# Side-chain replacements in a minibinder against a Colwellia DUF6265 protein

The target is a DUF6265 domain-containing protein from Colwellia.

Target sequence: MLKLIGKAVITAWLLTSANVYAASCASLADLDWLLGHWQTHNQQPATKEHWTKLSEDTFAGTGVTSNKHESLRLLAMSGELFYLAKVAHNPMPIAFKLNQCQQTSQGQSFSFENPAHDFPHTIKYQLHNDNSVTITVSGKSEKAFTIQLYRVKNSAINN

Starting binder sequence: MSEVKELKEKILGRIEEVLSEGNLGPSIGKDYTNLYALISFAKDPESFKELALIFEEYIEDVKDKEFKKFLKKVVKVIKEFLE

This is the structural model for those sequences.
Amino acid sequence: MLKLIGKAVITAWLLTSANVYAASCASLADLDWLLGHWQTHNQQPATKEHWTKLSEDTFAGTGVTSNKHESLRLLAMSGELFYLAKVAHNPMPIAFKLNQCQQTSQGQSFSFENPAHDFPHTIKYQLHNDNSVTITVSGKSEKAFTIQLYRVKNSAINN
Amino acid sequence: MSEVKELKEKILGRIEEVLSEGNLGPSIGKDYTNLYALISFAKDPESFKELALIFEEYIEDVKDKEFKKFLKKVVKVIKEFLE
């Protein structure tokens, strides 16, 4: 019993990882850039997303692709982030838990995973330096598809 | 904290009972499984408050009579716990 503890002492260098975890982008406020209106430009099918802040713990989103509507949520619960995706015909959303995020000088990414699903398994939002967004929807080992979104500017939003 | 644990165990246990009966089609079974996951992630009273608000919104879209009734009971149990 105590012999296993001796091996753990030799690897005490693991203490350096705690600060990296605390600095990760894990709060809903790190996604404030998502608020607003977004649309595809020359990509088919056309997609629009609209995100609003309901509270410090909840963003509400809507997604529309070819007249198909999704109700979306970003939800902070108990120190973790969740992406909820609900299609109109299903009463309960599929919940995807944030499992990876990165904030660098090249942009930000947030990856949400549902380990119980084959497809979609992962949904990733990537903010680029030009303020465009790539959404990647992927399965465990299958090909993914992407949606390239651009923020809707004032001159483009008349209605 | 122990009160939150008891709330979670009560709700999760009821979902497990429904799933174990084996009478559900795959679509309704997924609705119960998705609900199970959401309840499992909540660890404090504020999380349950947010879930109750979200579930009240979702109830508007529920077509399956038994799942709608079940979800209403879940919301009621959460609200009673909060007040």

Every structure and every effect on binding described here is computed, not measured, and reflects how a structure prediction model judges the interface.

## L38I, F41M and A42V

On binder helix 2, L38 rests against target L84 and P93, and F41 against target F82; A42, in the following loop, grazes target M77 and S78. The triple mutant scores far below the starting sequence, which remains the working design. The model cannot place it reliably on the target, and the damage cannot be assigned to any one replacement.

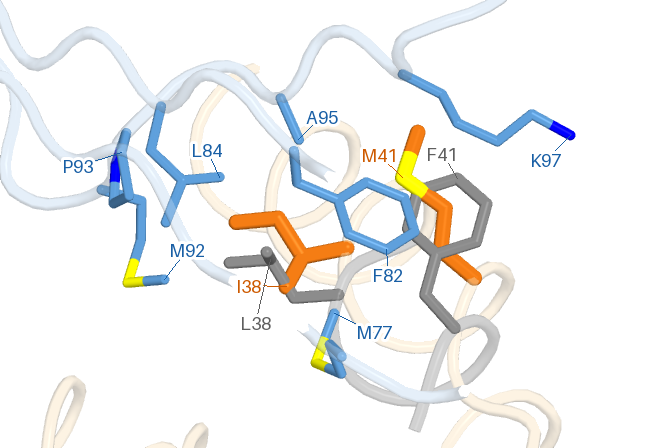
F41M and L38I near target F82, L84 and P93, with old side chains in gray, new ones in orange and target residues in blue. Throughout, dashed lines are the polar contacts of just the one model drawn; only those that persist from model to model count as bonds in the text.

## D44N, S47L and F67Q

The binder's loop residue D44 and helix 3 residue S47 both hydrogen-bond to target S78, and S47 also meets target M77. On helix 4, F67 lies against target P91 and M92. This mutant also scores far below the working design, with no dependable binding pose. Leucine may crowd the space that serine fills, but the other replacements could be responsible too.

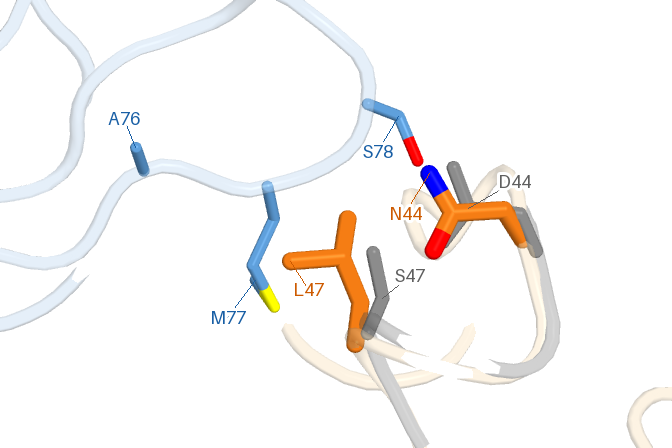
S47L and D44N beside target M77 and S78, with the mutant overlaid on the earlier design's pose.

## A42I

Here A42, the binder loop residue at the fringe of target M77 and S78, is replaced alone. The result scores below the working design. Isoleucine makes no fuller contact than alanine, and binder D44 loses its hydrogen bond to target S78, although binder K30 now reaches target H117. The branched side chain probably disturbs the loop while burying little extra surface.

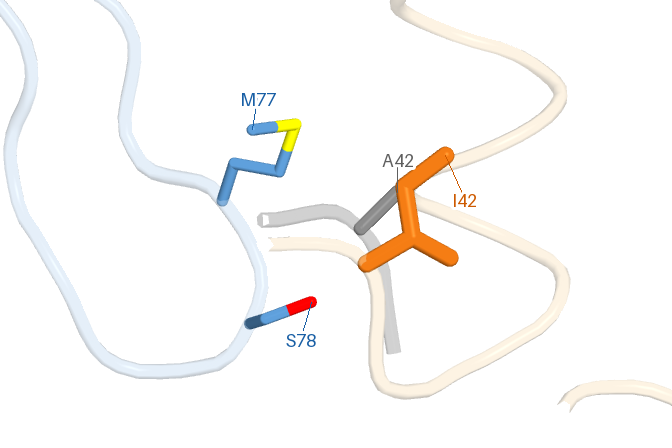
A42I next to target M77 and S78.

## E50I

E50, on binder helix 3, hydrogen-bonds to target T58 and touches target L75, with its carboxylate near that of target D57. The mutant scores above the working design and takes its place. I50 lies against target D57 and L75, and binder F41 gains contact with target A95. Removing the repulsion between like charges, while offering the target leucine a nonpolar partner, appears to be worth more than the lost hydrogen bond.

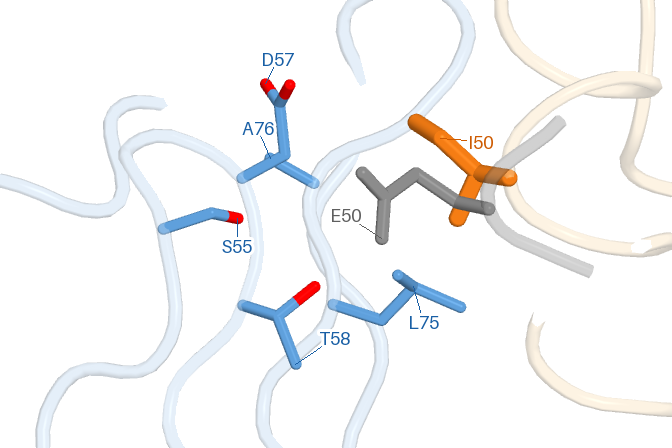
E50I among target D57, T58 and L75.

## K30H, S47T and Y58Q

K30, on binder helix 2, only brushes target N90 and H117. On helix 3, S47 touches target M77 and hydrogen-bonds to target S78, while Y58 spans target K86, M92 and P93. Together the replacements score far below the working design and yield no trustworthy complex. Loss of the broad tyrosine ring is a plausible cause, though it is not tested alone.

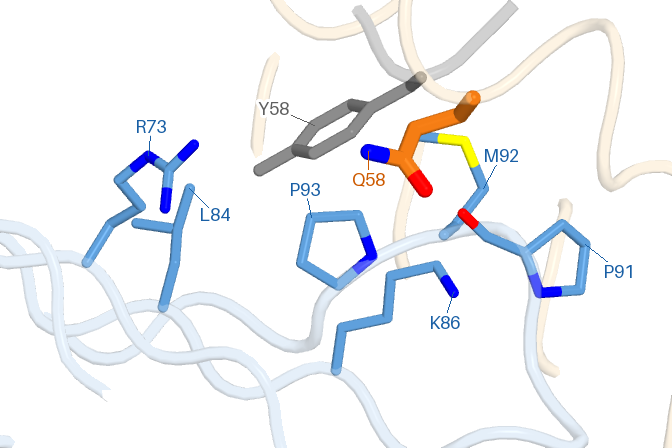
Y58Q near target K86, M92 and P93.

## L35Q

L35, on binder helix 2, presses against target M92. With glutamine there, the binder scores below the working design. Q35 still meets the methionine, but binder N34 and L38 lose their packing against target P93, and L38 also leaves target L84. New contacts from binder I54 to target L84 and binder Y58 to target S71 do not compensate. A polar amide seems to unsettle this hydrophobic patch.

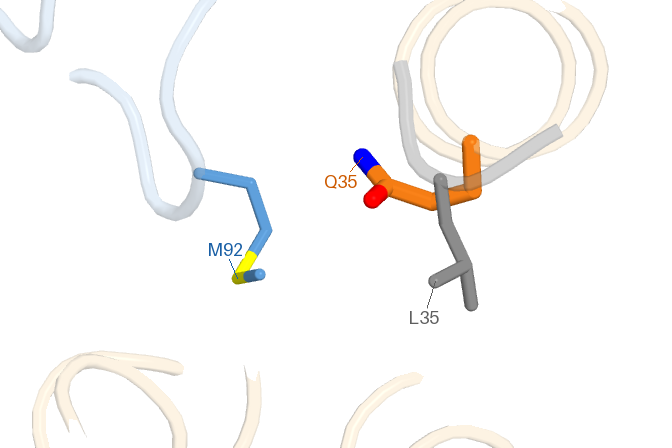
L35Q beside target M92.

## N34K

In the working design, N34 on helix 2 hydrogen-bonds to the backbone of target M92 and touches target M92 and P93. The lysine mutant scores above that design, so N34K is carried forward with E50I. K34 keeps only the packing against target M92, and binder Y58 loses its contact with that residue. Lysine's long aliphatic stem and greater helix propensity may help, but the contacts do not explain the gain.

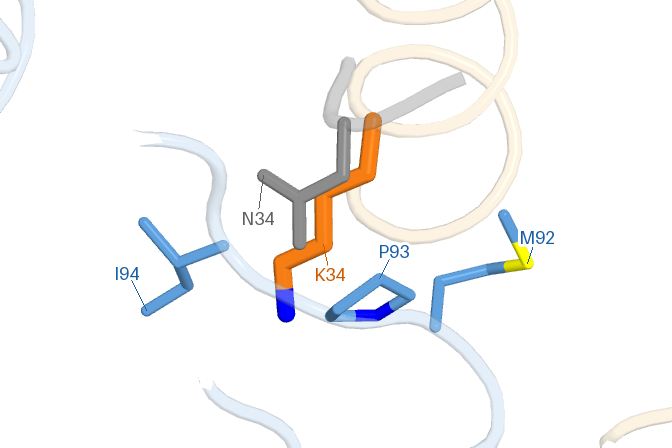
N34K near target M92, P93 and I94.

## I50E, I54L and K73Q

On binder helix 3, I50 touches target D57 and L75, and I54 also meets target L75. K73, on helix 4, has no lasting contact with the target. The combination scores below the working design. E50 recovers its hydrogen bond to target T58 along with its unfavorable approach to target D57, and L54 only skims target R73 and L84. The restored repulsion is the likely cost, given the earlier result for E50I alone.

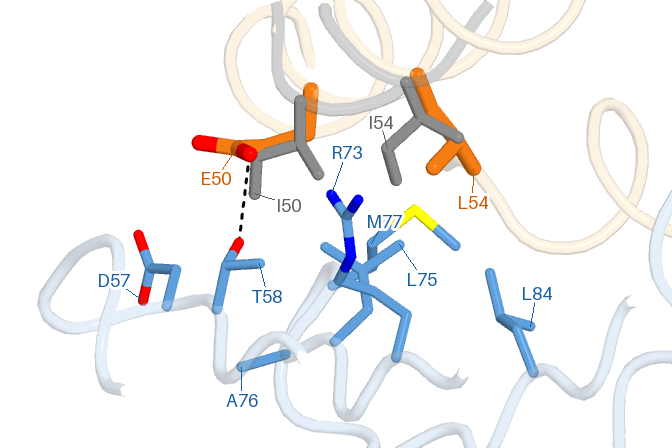
I50E and I54L near target D57, T58, R73 and L75.

## G13S, K43N and I54L

G13, on binder helix 1, makes no steady target contact. The binder's loop residue K43 touches target S78 and hydrogen-bonds to it through its own backbone, and I54 meets target L75. This mutant scores above the working design, and all three replacements are kept.

N43 preserves the interactions with target S78, as a backbone bond needs no particular side chain. L54 now leans on target R73, and S13 still has no partner on the target. Binder Y58 regains target M92, while binder D44 loses its bond to target S78 and binder F67 leaves target P91. No single replacement can be credited, and I54L has now appeared in both a loss and a gain.

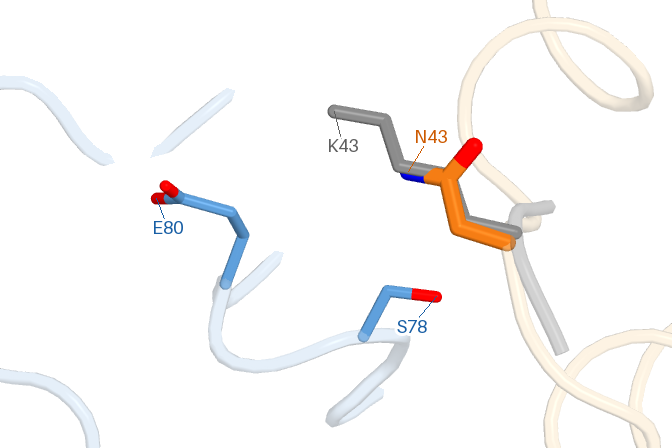
K43N near target S78 and E80.

## F41V

The ring of F41, on binder helix 2, sits against target F82. Valine at this position scores below the working design. V41 still reaches the same partner, but a small branched side chain presumably covers less of it than an aromatic ring does.

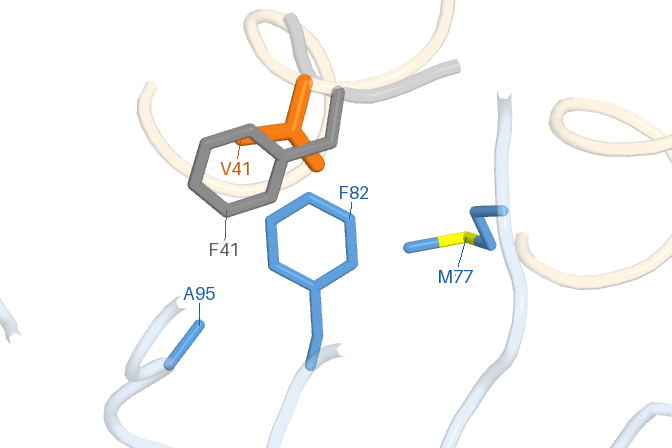
F41V near target M77, F82 and A95.

## F67R

F67, on binder helix 4, now contacts target M92. The arginine mutant scores below the working design. R67 touches target P91 instead, and other contacts shift: binder D61 hydrogen-bonds to target H89 and binder L38 reaches target A95, while binder N43 and I50 lose packing against target S78 and M77, respectively. A charged group is probably a poor neighbor for the methionine, and the new bonds do not repay the loss.

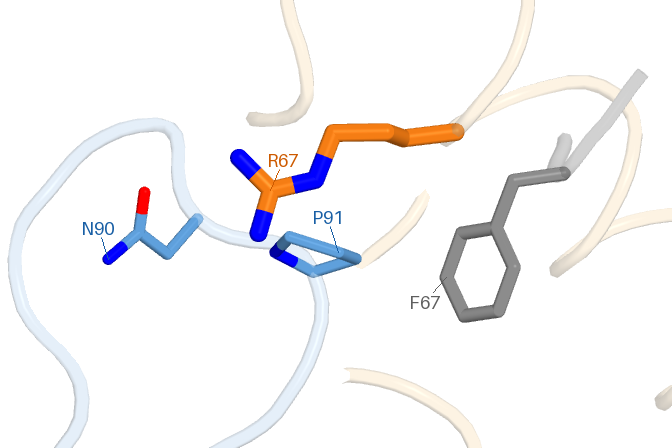
F67R near target N90 and P91, with the old binder overlaid on the new pose.

## L71M

L71, also on binder helix 4, is only just within reach of target M92. The mutant scores about level with the working design and is not adopted. M71 makes fuller contact with target M92 and binder F41 reaches target A95, but binder F55 loses target M92. One hydrophobic contact seems to be traded for another.

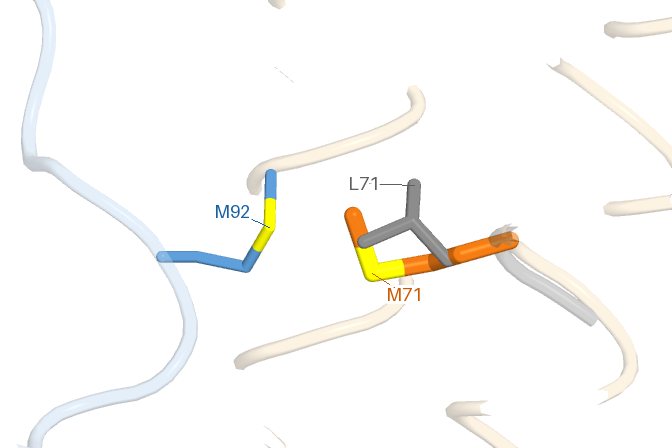
L71M beside target M92.

## E57W

E57, on binder helix 3, forms a salt bridge with target R73. Its replacement by tryptophan scores far below the working design. W57 lies against target S71 and R73, and binder D44 regains its hydrogen bond to target S78, but the salt bridge is gone. A bulky ring is apparently no substitute for the charge pair.

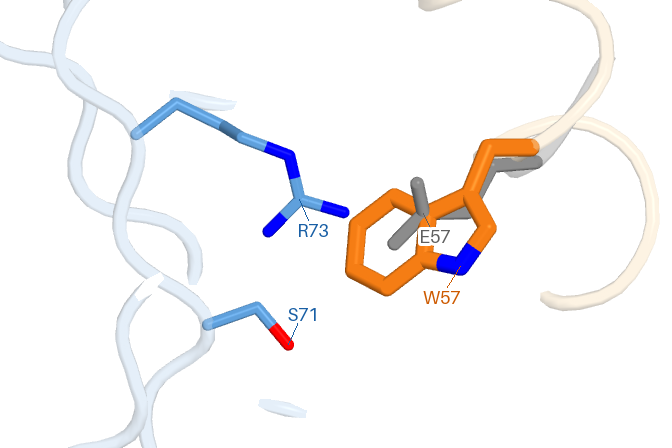
E57W near target S71 and R73.

## E57K

The same binder glutamate, paired with target R73, now becomes lysine. This mutant scores below the working design. K57 hardly meets the arginine, as expected for like charges. Both replacements at this position remove the salt bridge and both lose ground, which suggests that the negative charge matters. Lysine may cost less than tryptophan because it can bend away.

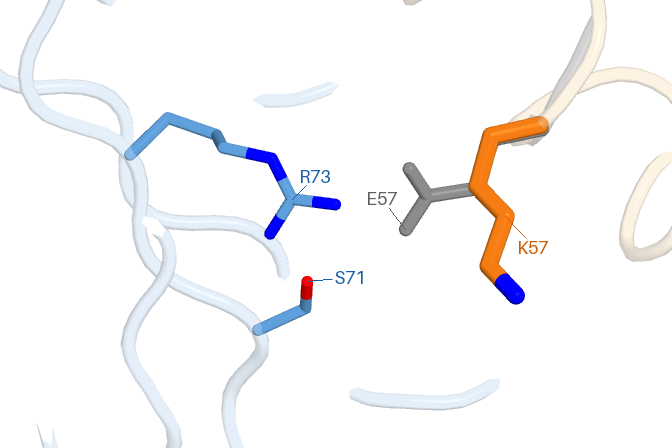
E57K near target S71 and R73.

## S47A

S47, on binder helix 3, touches target M77 and hydrogen-bonds to the backbone and side chain of target S78. Alanine scores roughly the same, and the working design keeps serine. A47 retains the methionine contact without the hydrogen bonds, while binder D44 now touches and bonds to target S78. The hydroxyl therefore looks dispensable, perhaps because the aspartate stands in for it.

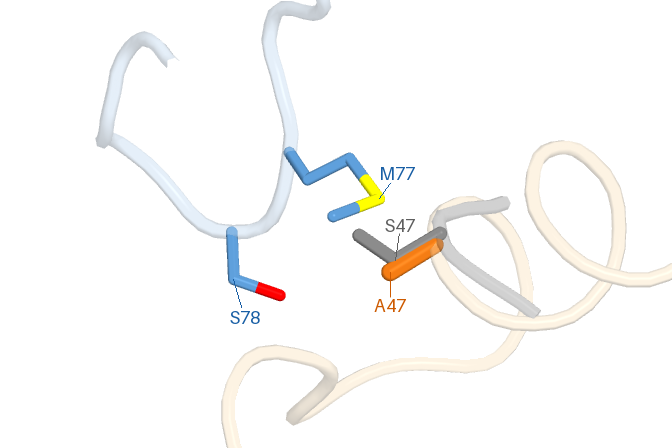
S47A beside target M77 and S78.

## E57D, Y58W and D61Y

Along binder helix 3, E57 pairs with target R73, Y58 covers target K86, M92 and P93, and D61 forms a salt bridge with target K86. The mutant scores far below the working design, and its position on the target is uncertain. Shortening one acid, removing another and enlarging the ring between them could each contribute.

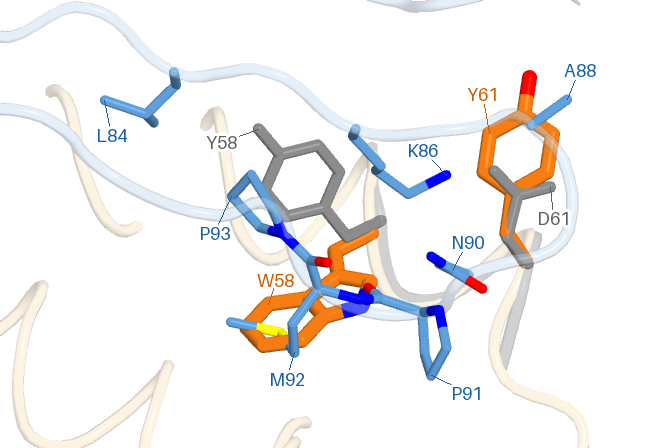
Y58W and D61Y near target K86, M92 and P93, with the mutant overlaid on the earlier design's pose.

## L35Y

Binder L35, the helix 2 neighbor of target M92, is exchanged for tyrosine. The replacement scores far below the working design and leaves no reliable pose to inspect. The ring is probably too large for the site. Since glutamine also fares worse than leucine, the position seems to call for a nonpolar side chain of moderate size.

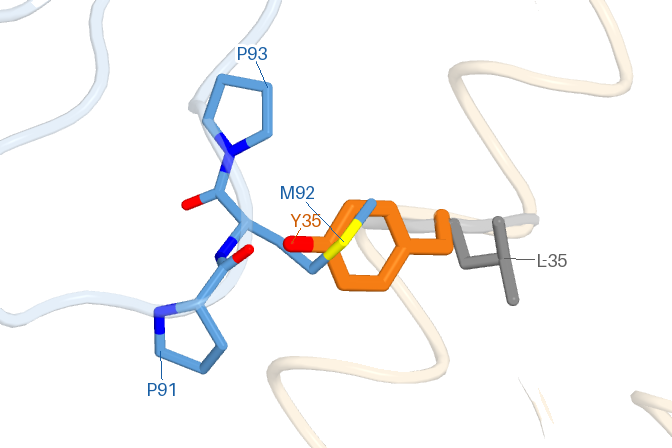
L35Y near target P91, M92 and P93, with the mutant overlaid on the earlier design's pose.

## G13S, N34K, K43N, E50I and I54L together

The best design carries these five replacements. It scores far above the starting sequence, and its interface is predicted with confidence.

Final binder sequence: MSEVKELKEKILSRIEEVLSEGNLGPSIGKDYTKLYALISFANDPESFKILALLFEEYIEDVKDKEFKKFLKKVVKVIKEFLE

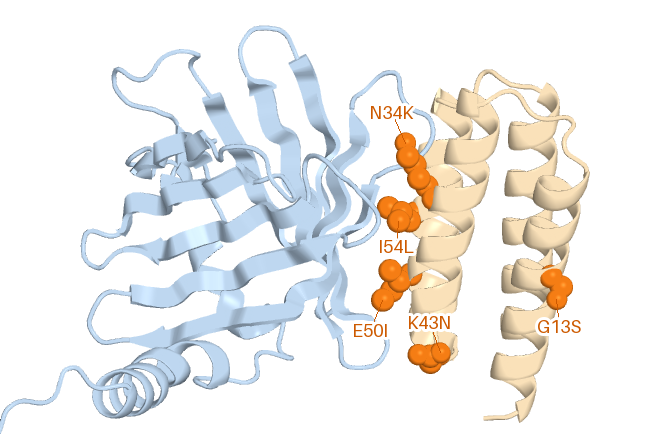
The final complex, with the target in pale blue, the binder in pale orange and side chains that differ from the start as orange spheres.

## What the target asks of a binder

The predictions favor a hydrophobic center built around target P91, M92 and P93. Binder L35, L38, F55, Y58, V62 and F67 cover this loop, with D31 and K34 alongside. Single replacements support leucine at binder position 35, phenylalanine at 67 and lysine over asparagine at 34, as well as an aromatic ring at 41 opposite target F82. Binder L38 and Y58 are changed only in combinations, so their individual requirements are less certain.

Along binder helix 3, the predictions favor charges matched to the target. E57 pairs with target R73 and D61 with target K86, though only E57 is tested alone. Binder position 50, beside target D57 and L75, does better with isoleucine than with an acid, and binder L51 and L54 extend this nonpolar face. Near target M77 and S78, small side chains suffice: alanine at binder position 42 and serine or alanine at 47, with the backbone of 43 supplying a hydrogen bond.

The changes to avoid, on these predictions, are a polar or oversized residue at binder position 35, a small one at 41, branched bulk at 42, a negative charge at 50, loss of the acid at 57 and a positive charge at 67.